# Substitutions in a minibinder against Streptococcus mutans SMU_1296

The target is the GST C-terminal domain of the uncharacterized GST-like protein SMU_1296 from Streptococcus mutans serotype c.

Target sequence: DWAQRTEVLNWLFWQMGAAPFVGGGFGHFFSYAPEKLEYPINRFTMETKRQLDLLNKELANKPYIAGEDYTIADIAIWSWYGRLAQDALYEGAYKFLALGTYQHLLDWTERIAQRPAVKRALEVDYKAIK

Starting binder sequence: GDLGSSFIVIPKNVDDDDDDWLVVRFRQTDDGVIYTVYRVEGDDEEEILHTDSFAELKAEVFRFLS

Folding the sequences together gives this model.
């Protein structure tokens, strides 16, 4: 299905462009920087919340990120944003980012977490988390 | 190394018996983002790309999925 494959690739490339701002930006300044510097935290929080809002709005009308079907795009995006939504990446970040307000994202996160392919991906991904 | 990294996992497909995956690390540095791609096949893990080029990253992912 051409339309489905295009949608999947678009989301994968979106994720690859977006991911550094959450991990290297928000995650670094919120969790790992030796001092809590308000300015960079606030800037990366704004970008992170923009990304969360985008995902939440997209998931309001479809069960999976690329449409009606579960695809590799869900696995790839879940590997970061799903873990963030489960409060599994940065201590305190769930409350700080108000993740509870992104209800469609939270529903999607739970739906994906129970899938066998995600469980396998989490086992592979253990070496990638620092 | 001491900066937070972002990681994503890109499987070849959603099938349970698929053991062929990419793991992509996005390491933020002062001068930009460094992309490292590992190919994981079962128990084997191999770095196949290390670059600061987003275009090279996209090409590698596209090739893997093709």
């Amino acid at each position: 299905d051409w339309a489905q494959r295009t949608e999947v690739l678009n989301w994968l490339f979106w994720q690859m462009g977006a991911a550094p701002f959450v991990g290297g930006g928000f995650g670094h300044f919120f969790s790992y920087a030796p001092e809590k510097l308000e300015y960079p935290i606030n800037r990366f929080t704004m970008e992170t919340k923009r990304q969360l809002d985008l995902l939440n709005k997209e998931l309001a009308n479809k069960p999976y990120i690329a449409g009606e079907d579960y695809t590799i795009a869900d696995i790839a995006i879940w590997s970061w944003y799903g873990r963030l939504a489960q409060d599994a990446l940065y201590e305190g970040a769930y409350k700080f980012l108000a993740l509870g307000t992104y209800q469609h994202l939270l529903d999607w996160t739970e739906r994906i977490a129970q899938r066998p392919a995600v469980k396998r991906a989490l086992e592979v991904d253990y070496k990638a988390i620092k | 190394g001491d900066l937070g990294s972002s990681f994503i996992v890109i499987p070849k497909n959603v099938d349970d018996d698929d053991d062929d995956w990419l793991v992509v690390r996005f390491r933020q540095t002062d001068d930009g983002v460094i992309y490292t791609v590992y190919r994981v096949e079962g128990d084997d893990e191999e770095e196949i790309l290390h670059t600061d080029s987003f275009a090279e990253l996209k090409a590698e992912v596209f090739r893997f999925l093709s």

All structures and outcomes described here are computed predictions, plausible but untested by experiment.

## D16A+F54Y

Variant D16A+F54Y has lower predicted affinity than the starting design, which remains the incumbent, or best design so far. Binder A16 keeps the aspartate's contacts with target P116 and R120. In the binder's helix, Y54 still meets target M16 but trades packing on G17 for a hydrogen bond to the F13 backbone. Burying a hydroxyl may be costly, although either substitution could be responsible.

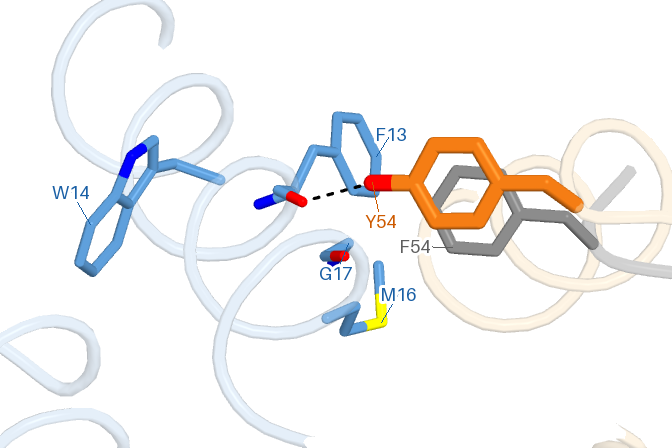
F54Y beside target F13, W14, M16 and G17, with the old side chain gray, the new one orange and target residues blue. These views use one predicted model apiece and draw its polar contacts as dashes; the description keeps to bonds found in a majority of the models.

## F26Q+K58A

F26Q+K58A is predicted to destabilize the complex severely. In the incumbent, F26 on the second strand covers target M16, A19 and P20, while helical K58 lies against target F13. The variant has no reliable bound arrangement, plausibly because both substitutions remove nonpolar surface.

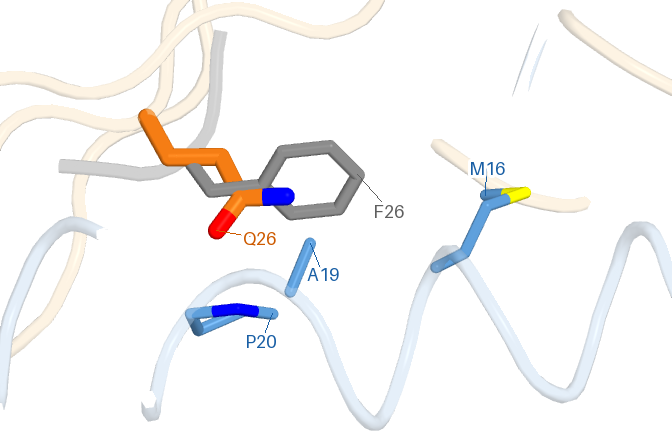
F26Q with target M16, A19 and P20.

## I10A+F54H

In brief, the prediction for I10A+F54H is much worse. The binder cannot be placed with confidence. Alanine shortens the first-strand side chain that rests on target L12, and histidine brings polarity to target M16 and G17. Either could undermine hydrophobic packing.

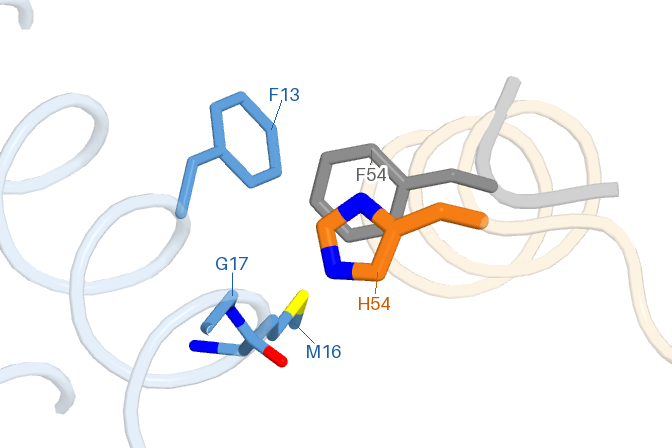
F54H with target F13, M16 and G17.

## V61M

The computed verdict on V61M is improved binding. Valine at this helix position reaches only target M16, whereas the longer, flexible methionine spans L12, F13 and M16. Fuller coverage of this hydrophobic patch appears to outweigh losses elsewhere, including the hydrogen bond from binder S6 to the target A19 backbone. V61M is carried forward.

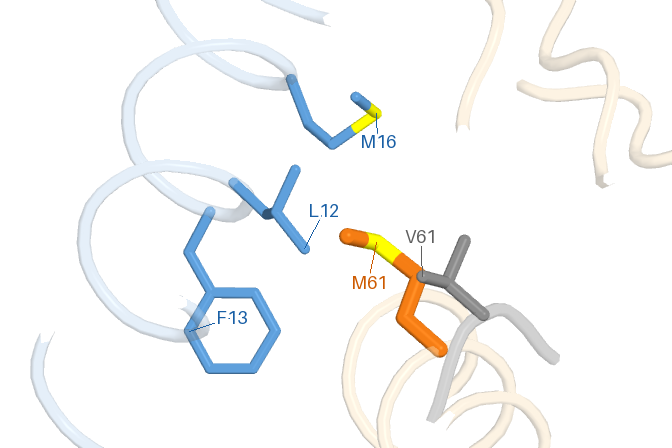
V61M with target L12, F13 and M16.

## S5V+L65W

In the presence of S5V+L65W, modelled binding appears greatly diminished. Binder loop residue S5 has no persistent partner, while L65, near the helix end, packs against target L9 and I72. Tryptophan may be too bulky there, but the variant's placement is uncertain and S5V may share the blame.

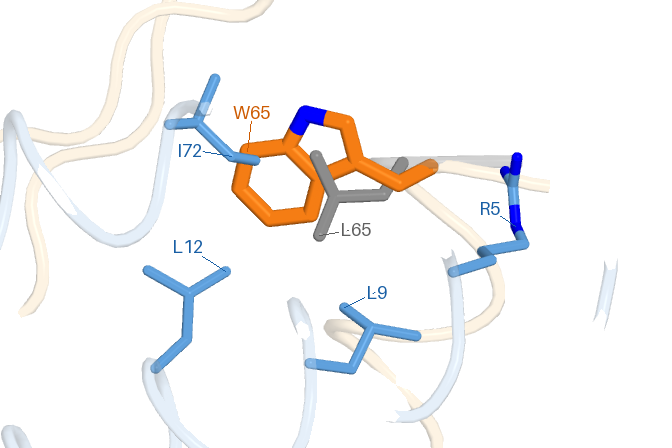
L65W with target R5, L9, L12 and I72.

## K58D

The K58D variant is expected to bind far less avidly than the incumbent. No dependable complex emerges. Lysine's long aliphatic stem can lie on the ring of target F13; aspartate offers little such surface, brings a negative charge and is less suited to a helix.

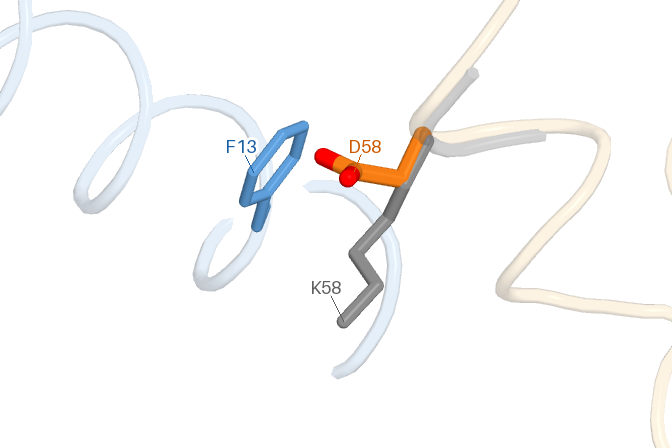
K58D superimposed on the earlier design's pose, beside target F13.

## P11W+D19W

Variant P11W+D19W has far lower predicted affinity than the incumbent. Binder P11 fits against target I72 and I75, and the binder's loop residue D19 grazes target R120. Two large rings may crowd these sites or distort the binder, though without a trustworthy bound structure the cause stays open.

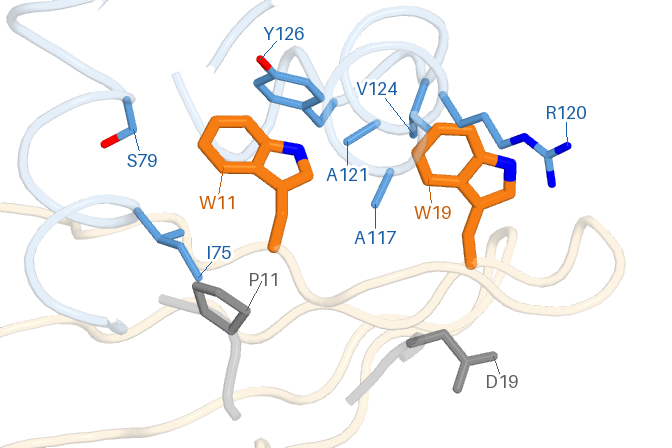
P11W+D19W with target I75, S79, A117, R120, A121, V124 and Y126.

## D16I+Y38F

The modelled outcome of D16I+Y38F is a strongly destabilized complex. In the incumbent, D16 meets target P116 and hydrogen-bonds through its backbone to target R120, while third-strand Y38 only brushes target I129. These modest contacts do not explain why the variant finds no clear binding mode.

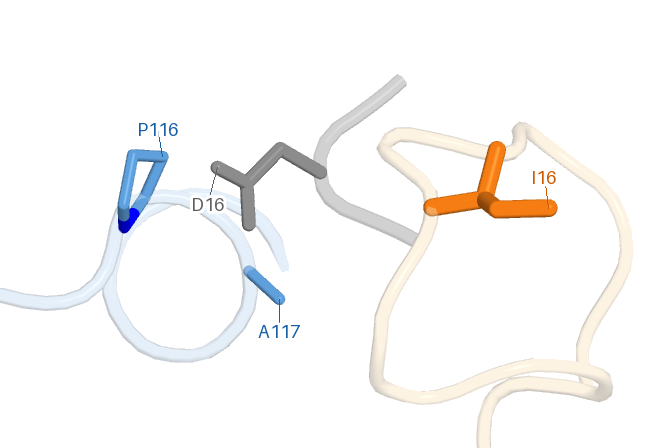
D16I superimposed on the earlier design's pose, beside target P116 and A117.

## D19A

Put briefly, D19A is predicted to be far worse. Alanine, like aspartate, only skims target R120, and binder L65 even gains a backbone hydrogen bond to target R5. The contacts do not account for the loss; aspartate may help shape the binder's own loop.

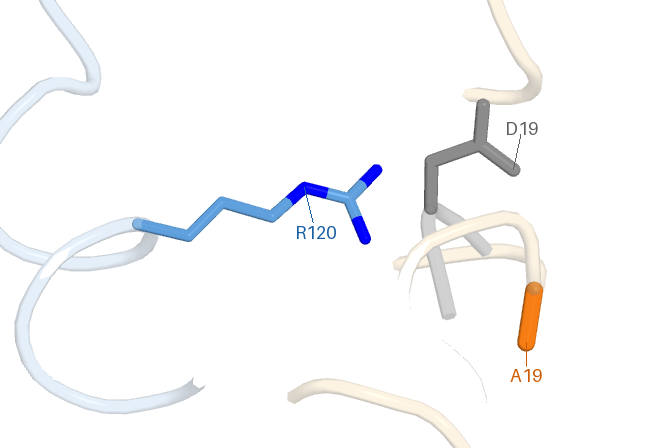
D19A with target R120.

## Q28N+L65G

For Q28N+L65G, the predicted verdict is sharply reduced binding. The binder shifts: second-strand Q28 lay lightly near target G24, but N28 engages target H28 and Y32. Binder G65 gives up target L9 and scarcely reaches I72, while the first strand loses its hydrogen bond to target W80 and I8's packing on target Q15 and M16. The new contacts seem a poor exchange for those anchors.

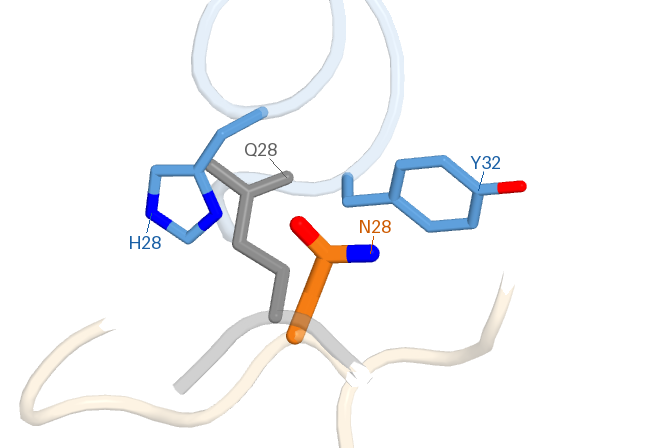
Q28N with target H28 and Y32, the old binder superimposed on the new pose.

## D18V+L65Y

With D18V+L65Y present, predicted binding appears enhanced. In the binder's loop, V18 retains the backbone hydrogen bond to target R120 and adds packing on A117. Binder Y65 keeps target I72 and exchanges L9 for L12, while binder I10 gains target A76. Better nonpolar packing at either substituted site could explain the gain, and both substitutions enter the incumbent.

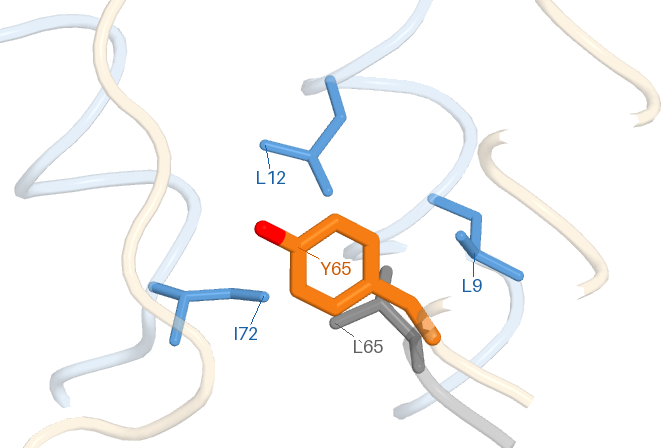
L65Y with target L9, L12 and I72.

## G4Q

The G4Q variant is expected to bind about as well as the incumbent. Binder G4 only grazes target G24, and glutamine finds no lasting partner, suggesting that this loop position contributes little. The incumbent stands.

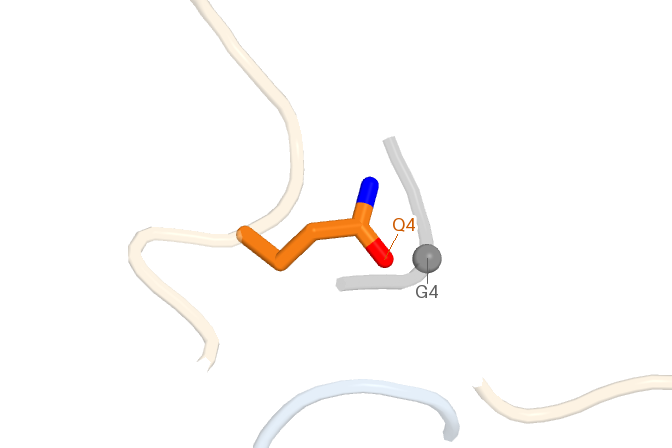
G4Q, the old binder superimposed on the new pose, with no target residue near enough to draw.

## Y65K

Variant Y65K has lower computed affinity than the incumbent. Lysine keeps target I72 but touches L9 instead of L12, and binder I10 loses target A76. This reverses contact changes that accompanied tyrosine, suggesting that its ring helps seat the binder.

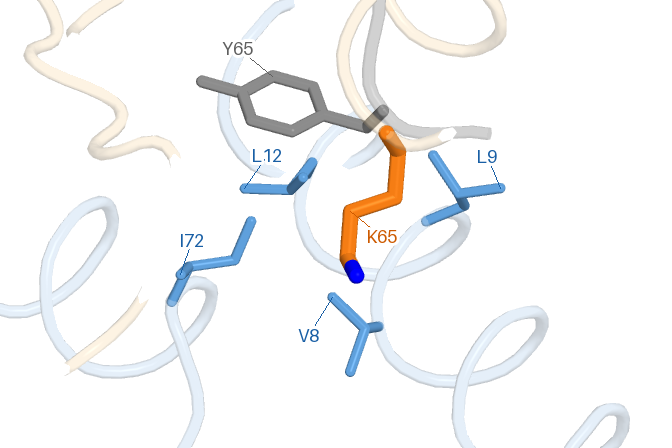
Y65K with target V8, L9, L12 and I72.

## I8Y

I8Y is predicted to destabilize the complex greatly. On the first strand, tyrosine retains isoleucine's contacts with target Q15, M16 and A19 and adds W80. However, binder V24 and Y35 lose target M16, and binder M61 loses target L12. The larger ring probably wedges neighbouring parts of the interface apart.

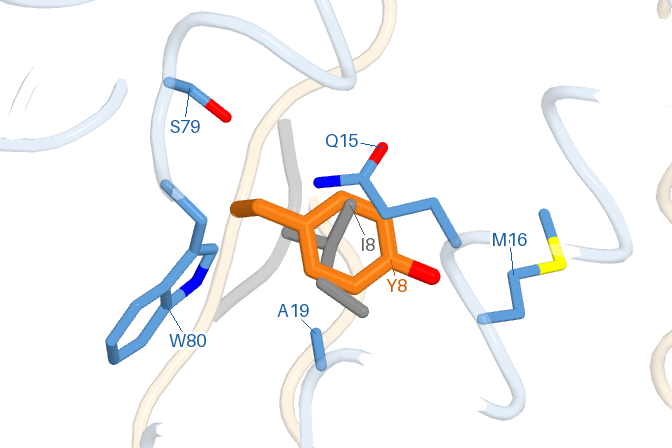
I8Y with target Q15, M16, A19, S79 and W80.

## L57S

In short, the prediction for L57S is far worse. Helical L57 is among the binder side chains enclosing target M16. Small, polar serine would leave a gap in that cluster, which may be why no convincing complex forms.

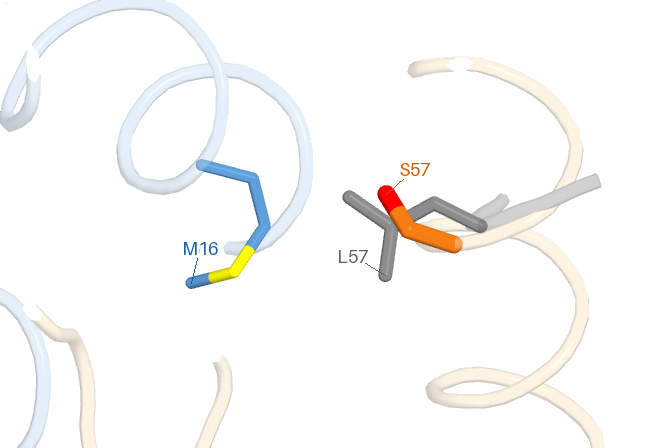
L57S superimposed on the earlier design's pose, beside target M16.

## K12W+E45W

The modelled verdict on K12W+E45W is greatly reduced binding. In the incumbent, loop residue K12 lightly touches target I72, and fourth-strand E45 skims target K127 and A128. The variant cannot be positioned reliably. Replacing peripheral charges with bulky rings may be disruptive, but such slight contacts settle little.

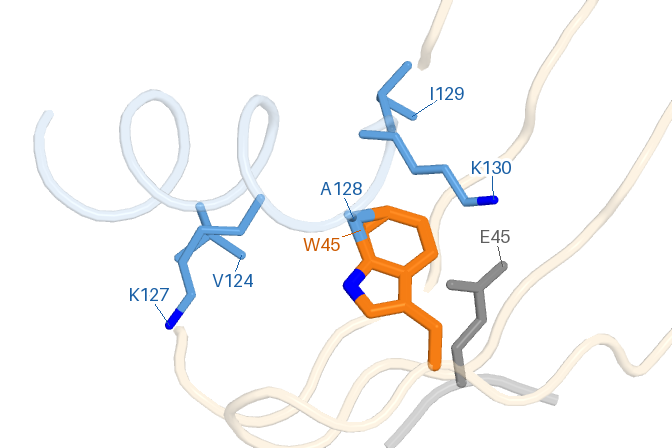
E45W with target V124, K127, A128, I129 and K130.

## D43Q

In the presence of D43Q, predicted binding appears essentially unaffected. Neither side chain in this binder loop holds a steady target contact here, so removing the charge seems to cost little. The incumbent keeps D43.

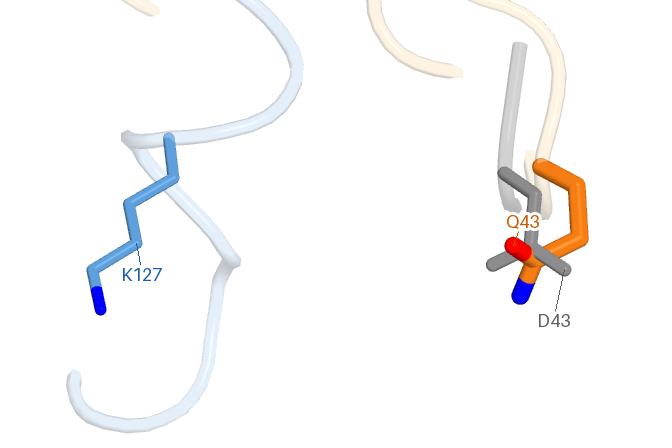
D43Q with target K127.

## F7V+V9P

The F7V+V9P variant is expected to bind more avidly than the incumbent. On the first strand, V7 keeps the backbone hydrogen bond to target W80 while packing on D125 instead of A128 and I129. Binder P9 retains target A121 and V124 and adds S79, and binder I8 gains target A76. Compact side chains may let the strand settle closer, although neither substitution is isolated. Both are carried forward.

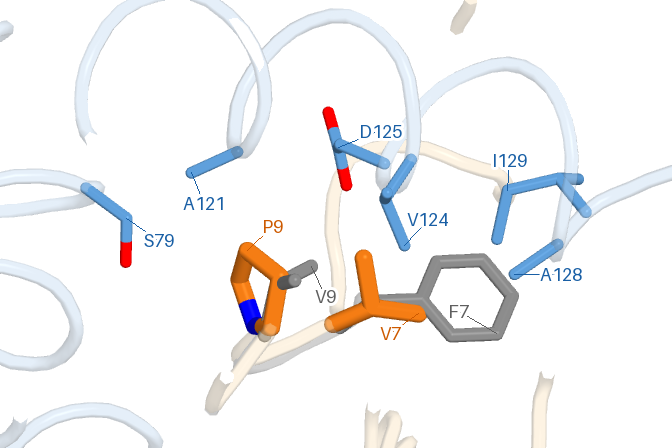
F7V+V9P with target S79, A121, V124, D125, A128 and I129.

## D19A+F26S

Variant D19A+F26S has much lower predicted affinity than the incumbent. Its placement is unresolved. Serine cannot replace the binder ring that spans target A19, P20, G23 and W80. Yet D19A was already very damaging alone, despite its slight contact with target R120, so the share due to F26S is unknown.

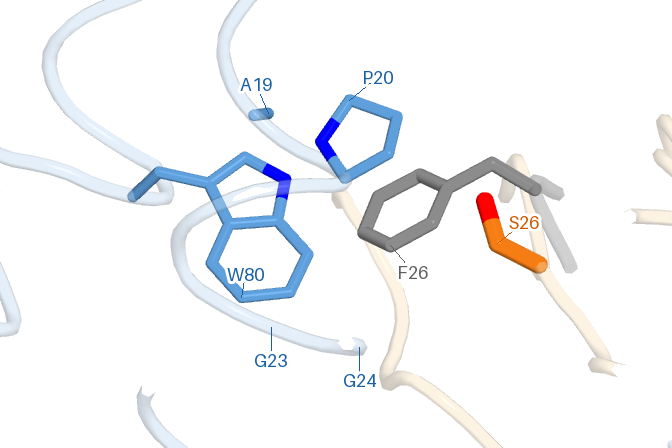
F26S with target A19, P20, G23, G24 and W80.

## V61M+D18V+L65Y+F7V+V9P

The best design overall combines these substitutions and is predicted to bind far better than the start, with a confidently modelled interface.

Final binder sequence: GDLGSSVIPIPKNVDDDVDDWLVVRFRQTDDGVIYTVYRVEGDDEEEILHTDSFAELKAEMFRFYS

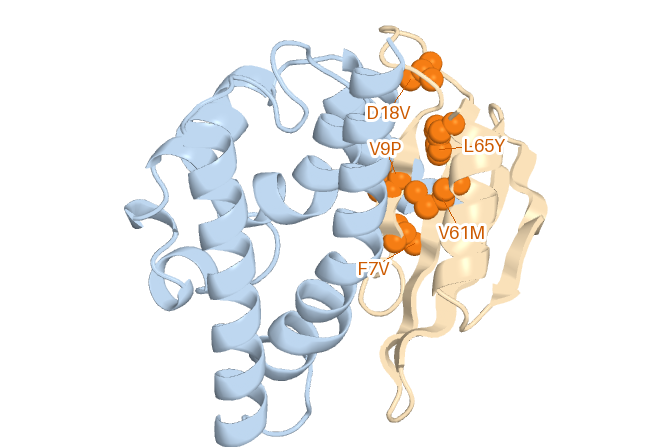
The whole final complex, target pale blue and binder pale orange, with side chains that differ from the start as orange spheres.

## What the target asks of a binder

The predictions favor hydrophobic enclosure of target M16 and the surrounding helical face, from L9 to P20. The binder's helix supplies aromatic F54 and F62, aliphatic L57 and the long stem of K58, with F26 adding a ring from the second strand. Methionine is preferred to valine at binder position 61, and tyrosine to lysine at 65, where it bridges target L12 and I72.

Along the binder's first strand, the predictions favor compact nonpolar residues: V7, I8, P9, I10 and P11. Backbone hydrogen bonds from binder V7 to target W80 and from binder V18 to target R120 complement this packing. Aspartate is favored at binder position 19 despite its slight contact, whereas positions 4 and 43 tolerate glutamine where tested.

The predictions disfavor short polar replacements at binder positions 57 and 58, and tyrosine at 8. Variants that replace binder F26 or F54, or introduce tryptophan, also fare worse, though always with a second substitution. An added contact appears to be worth little if it loosens the hydrophobic cluster around target M16.